User: Which surface of this NlpC/P60 family protein from Veillonellaceae does the nanobody cover?

Target: MRGVTKLLGTPFETMKCWQLVREVYKANGRILPDYPDIVIKGDKAYMEGQEPLRRINEPVEGCICAYALHSDEIDHVGIYLGENKIFHSKIGTGACIEKFSRYLPRLKGMYI

Starting nanobody: EVQLVESGGGLVQAGGSLRLSCVASGISIKGHWQAWYRQPPGNERDWVATIGQRTIDYADSVKGRFTVSRDNAKNTLYLQMNSLEPEDTATYYCWDVQASIWGQGTLVTVSS

Predicted complex (target, then binder):
């Protein structure tokens, strides 16, 4: 995925989780919708319609991973980079790469 | 009904070995992303190892000592644990990403 390395360390206050995903997709030739509240709209609205995202059943490089980190509702997103790596923006740390396995029990969907 | 059932836990002396099994029923595990987690007494559940289609990865604390593997014909995920240390004492759980389910856990106690 192009654009990941140059975004590492970007503060969360500058670029939140969905904005980070949008920047990576833009760098790879795909414009995603600007939905500041997309984490709040729930799985159906996020996953459906003629938006460019389709739900998938296994992780592939570049797919968007949606999480319920703090409740039962989706409230976080990241990009799977392959090789058990997830790229996401966290409060405090900002844009970082972590083990994809760290958040598997909180994973609610994967989209491409 | 989809179920994961762990077994093979027990009491073992430091330096010893155990092999854990996670038998799946109601689904085929071929090609699935699966992981082992462990919960030490009084602590949160920690990631141990992951196996996917082309990915095998381990937590740093177990790398070189533990081996995850799978037997598709027996529909079983394995964790071979060698050179066990008291710090490996925990309840071990398997997780299946595609099915989004946990097993019941199997207790491993490593005595010094």

Model: It covers a helical patch bearing the target's F100, S101, L104 and P105, along with nearby P59, Y80, N84 and K99. Numbering runs sequentially along each chain, without an antibody scheme. All structures and binding effects here are computed, not measured.

User: Does D57→G give the binder better predicted affinity than the parent sequence, our best design so far?

Model: No, predicted affinity is far poorer. Binder D57, in CDR2, hydrogen-bonds to target N84 and forms a salt bridge with K99. Glycine can do neither, and the variant finds no reliable placement.

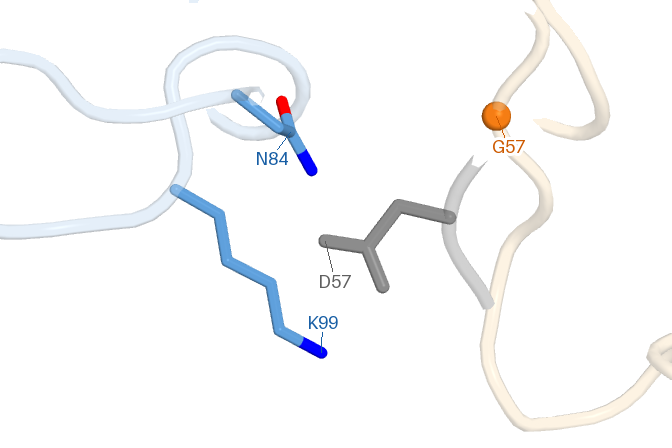
D57→G near N84 and K99, with the old side chain gray, the new one orange and target residues blue. These views use one predicted model apiece and draw its polar contacts as dashes; the discussion ignores those that don't recur across predictions.

User: Would T50→R make the binder better?

Model: Probably not; it looks much worse. T50, in CDR2, hydrogen-bonds to target S101. With arginine the docking is uncertain, perhaps because a long, positive side chain fits badly near target K99 and R102.

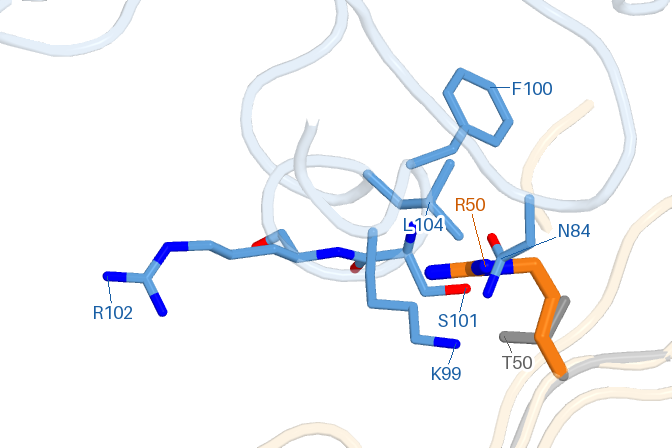
T50→R overlaid on the parent's pose, near target K99, S101 and R102.

User: If the V97→I variant were built, would it beat the parent sequence?

Model: It would probably fall far short. V97, in CDR3, rests against target L104. Isoleucine adds just one carbon, yet no dependable complex emerges, suggesting little spare room.

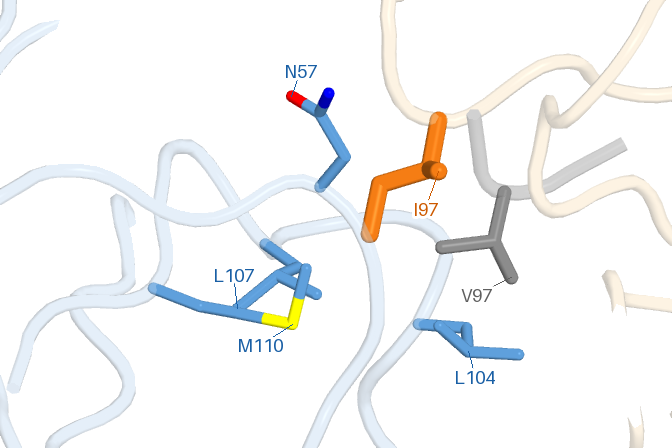
V97→I beside target L104, L107 and M110.

User: How does D57→T affect recognition of the target?

Model: Predicted recognition suffers badly, with no settled binding mode. Threonine can hydrogen-bond but lacks aspartate's shape and its charge for target K99.

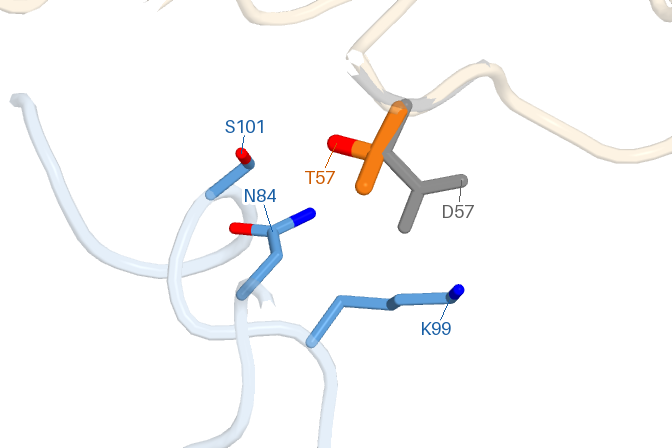
D57→T overlaid on the parent's pose, near target N84 and K99.

User: Is T55→I expected to improve affinity?

Model: No, modelled affinity drops sharply. T55, in CDR2, only grazes target Y80 and N84, so its contacts hardly explain why the variant's position becomes uncertain.

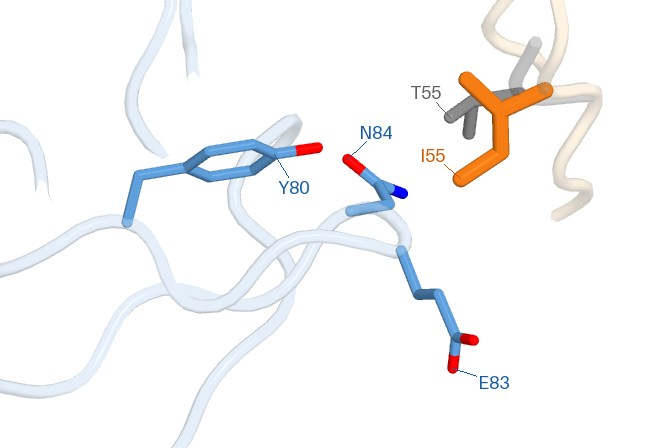
T55→I overlaid on the parent's pose, near target Y80 and N84.

User: Would T55→N help?

Model: Probably not; it looks far worse, again without a trustworthy placement. Since both greasy and polar replacements fare poorly, threonine's particular combination of branching and hydroxyl may matter.

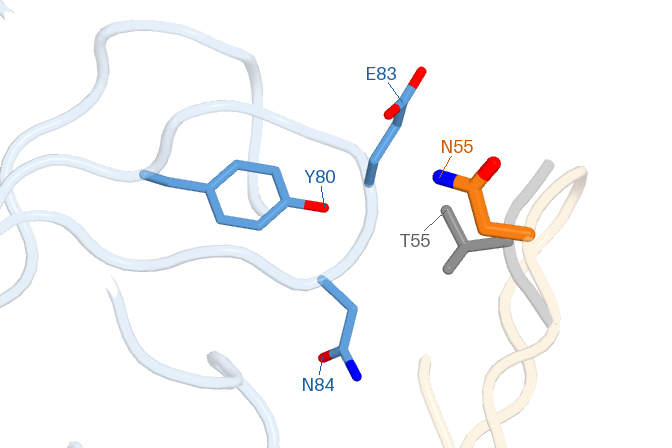
T55→N overlaid on the parent's pose, near target Y80 and N84.

User: Would a W95→T variant outdo the parent sequence?

Model: It is expected to fall well short. W95, in CDR3, lies against target L104 and P105. Threonine is probably too small to cover them, and the complex becomes doubtful.

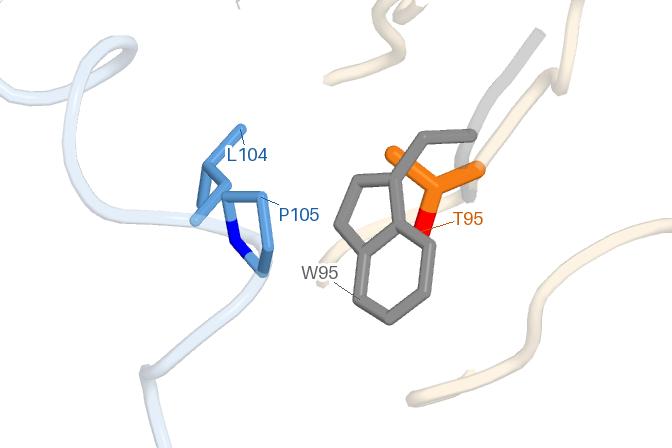
W95→T beside target L104 and P105.

User: What does D57→E do to recognition?

Model: It suffers in the prediction, though less than with glycine or threonine. Glutamate keeps the charge, but the docking is still unreliable. Its extra length may spoil aspartate's fit with target N84 and K99.

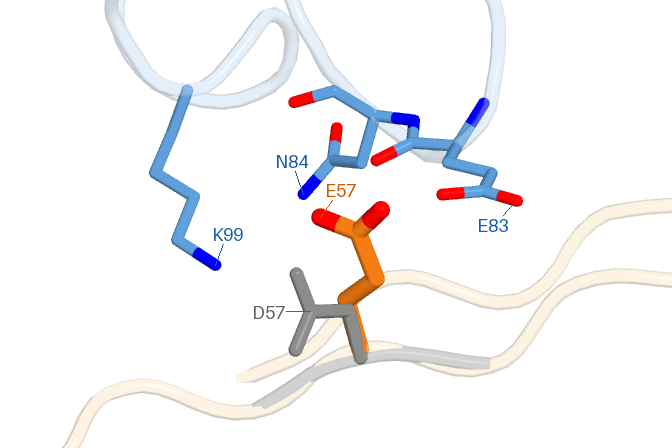
D57→E overlaid on the parent's pose, near target N84 and K99.

User: Does W33→F give better modelled affinity?

Model: Yes, predicted affinity is far better. In CDR1, tryptophan contacts target P59, Y80 and F100. Phenylalanine keeps P59 and F100, leaves Y80, and adds E58 and L104.

The smaller ring seems to let the binder settle differently. The backbones of its Q53 and R54 now hydrogen-bond to target E58, and its W47 trades target K99 for N84. Binder T50 and D57 lose their hydrogen bonds to S101 and N84, respectively. This variant becomes the parent sequence.

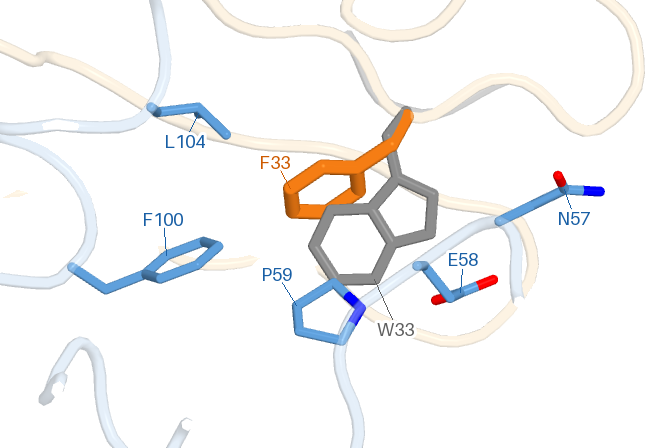
W33→F near target E58, P59, F100 and L104, with the old binder overlaid on the new pose.

User: Would K30→S be an improvement?

Model: Probably not; it looks unchanged. Neither residue at this CDR1 position keeps a lasting contact with the target, so the parent sequence stays.

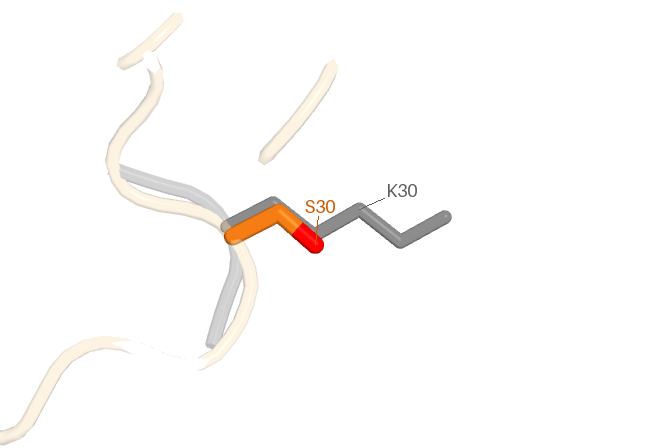
K30→S, with no target residue close enough to show.

User: Is a D57→Y variant predicted to bind better than the parent sequence?

Model: No, it is expected to fall far short. D57 now only brushes target Y80, yet tyrosine leaves the binder without a clear placement. Aspartate may also support the loop's shape, which could help explain why each of its replacements fares poorly.

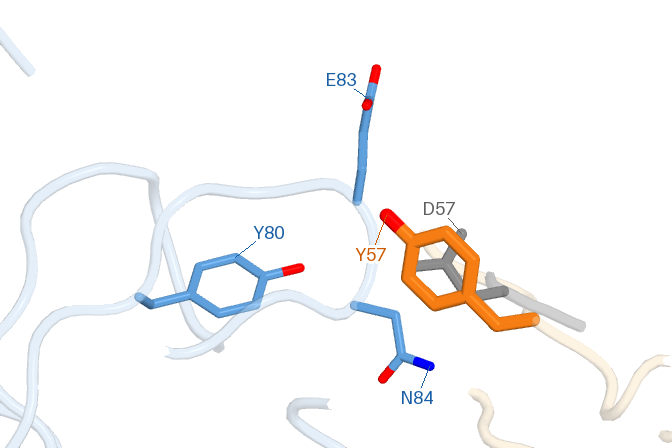
D57→Y near target Y80, E83 and N84.

User: How does R54→T affect recognition?

Model: Predicted recognition is essentially the same. Threonine keeps this CDR2 position's backbone hydrogen bond to target E58 and adds one through its side chain. The backbone bond seems to be what counts, and the edit is not kept.

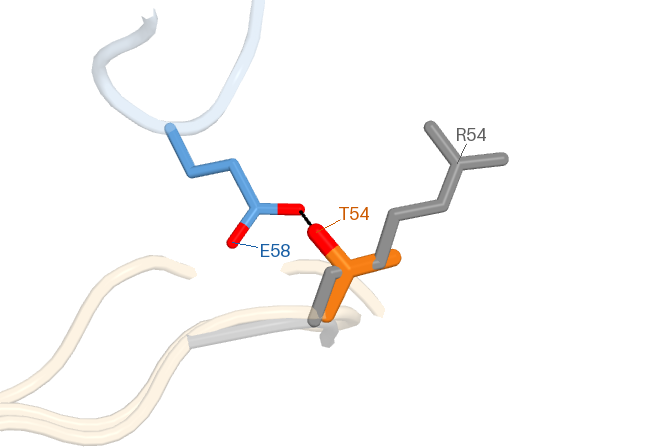
R54→T beside target E58.

User: Does S100→D raise the predicted affinity?

Model: No, computed affinity is far poorer. The binder's S100, in CDR3, only skims target K108, whereas aspartate forms a salt bridge with it. That contact doesn't explain the loss, though stripping water from a charged group may cost more than the pairing returns.

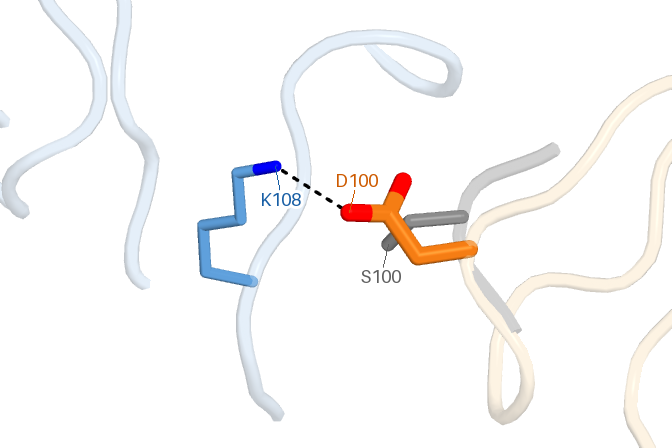
Binder S100→D beside target K108.

User: Would Q53→D make the binder better?

Model: Probably not; it looks about even. Aspartate brings a negative charge close to target E58, but this CDR2 position's backbone hydrogen bond to E58 survives, which may explain the tolerance. The parent sequence keeps Q53.

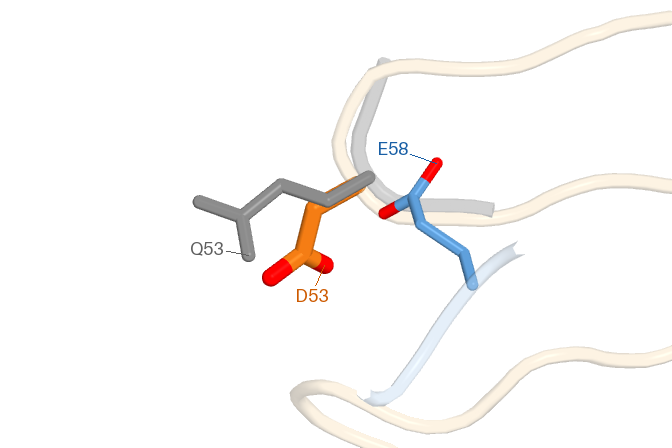
Q53→D beside target E58.

User: Would a G52→D variant beat the parent sequence?

Model: It would probably trail far behind. G52, in CDR2, lightly touches target E58, while aspartate grazes Y80 and the binder shifts. Binder F33 and Q53 lose their contacts with E58, and W47 moves from target N84 to K99 and hydrogen-bonds to S101. Binder Y37 gains contact with L104, apparently too little to compensate.

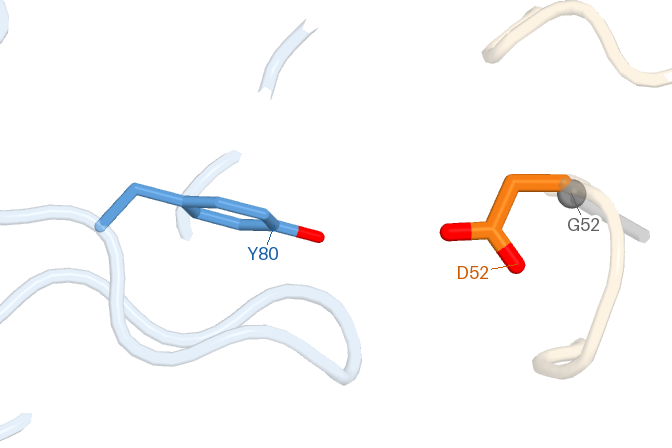
G52→D near target Y80, with the old binder overlaid on the new pose.

User: What happens to recognition with F33→L?

Model: It is predicted to suffer. Leucine still meets target P59 and F100 but loses E58 and L104. Phenylalanine's flat ring seems to span this site better than either leucine or bulky tryptophan.

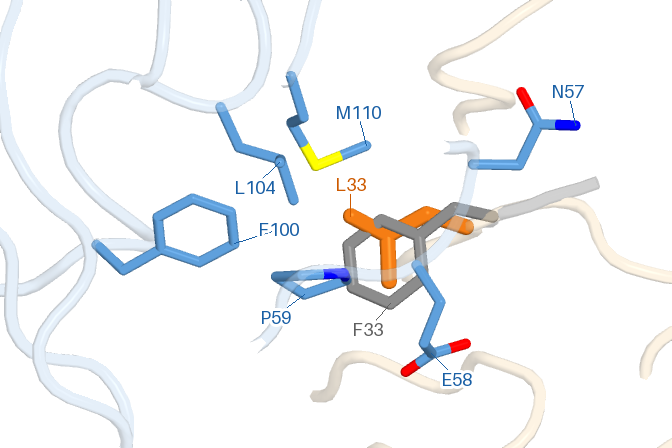
F33→L near target E58, P59, F100 and L104.

User: Does G52→N give better computed affinity?

Model: No, expected affinity is much poorer, and no convincing complex forms. Asparagine is neutral, so aspartate's charge is unlikely to be the whole problem. The loop may need glycine's small size or backbone freedom beside target E58.

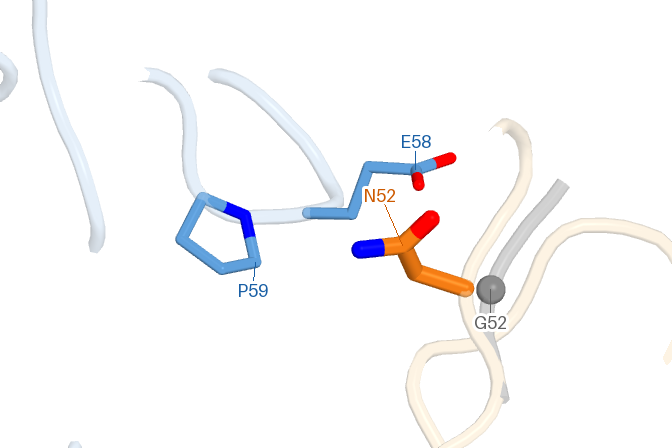
G52→N overlaid on the parent's pose, near target E58 and P59.

User: Would W95→F improve the binder?

Model: Probably, yes. In the current parent sequence W95 rests on target P105, and phenylalanine keeps that contact while binder S100 gains a hydrogen bond to target K108. Unlike threonine, it retains a ring to cover the proline, and being smaller than tryptophan it may let CDR3 settle better. The edit is kept.

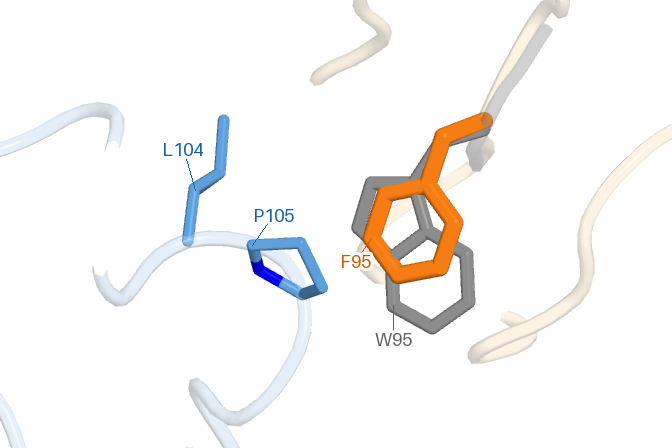
W95→F beside target L104 and P105.

User: Which design comes out best?

Model: The one carrying W33→F + W95→F, with a confidently modelled interface and far better predicted binding than the start.

Its sequence: EVQLVESGGGLVQAGGSLRLSCVASGISIKGHFQAWYRQPPGNERDWVATIGQRTIDYADSVKGRFTVSRDNAKNTLYLQMNSLEPEDTATYYCFDVQASIWGQGTLVTVSS

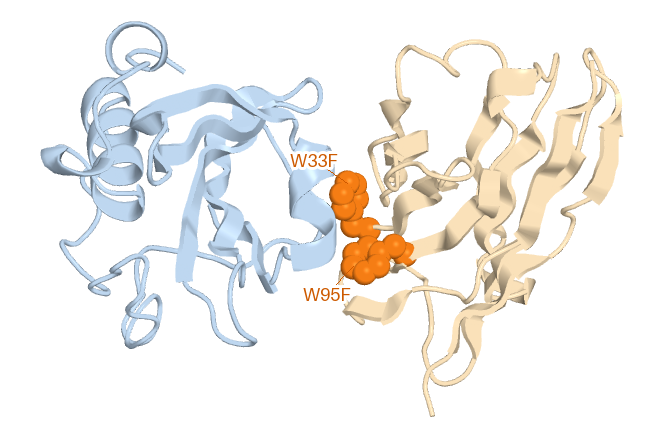
The final complex, with the target pale blue, the binder pale orange and the changed side chains as orange spheres.

User: So what does this target want from a binder?

Model: The predictions favor moderately sized hydrophobic side chains over the helix and neighboring loop. Binder F33 spans target E58, P59, F100 and L104, while V97 meets L104 and F95 covers P105. The framework contributes too: Y37 and W102 lie against target P105, Y37 hydrogen-bonds to the backbone of S101, and W47 contacts N84 and S101.

Around that core, they favor uncharged hydrogen-bonding groups. The backbone of binder residues 53 to 55 and the T55 side chain engage target E58, binder Q98 bonds to the backbone of target N57, and binder S100 bonds to K108.

Binder positions 30, 53 and 54 tolerate the replacements tried, whereas G52, T55 and D57 look best left alone. The predictions discourage arginine at 50, isoleucine at 97, aspartate at 100 and giving up the aromatic ring at 33 or 95, where phenylalanine fares best.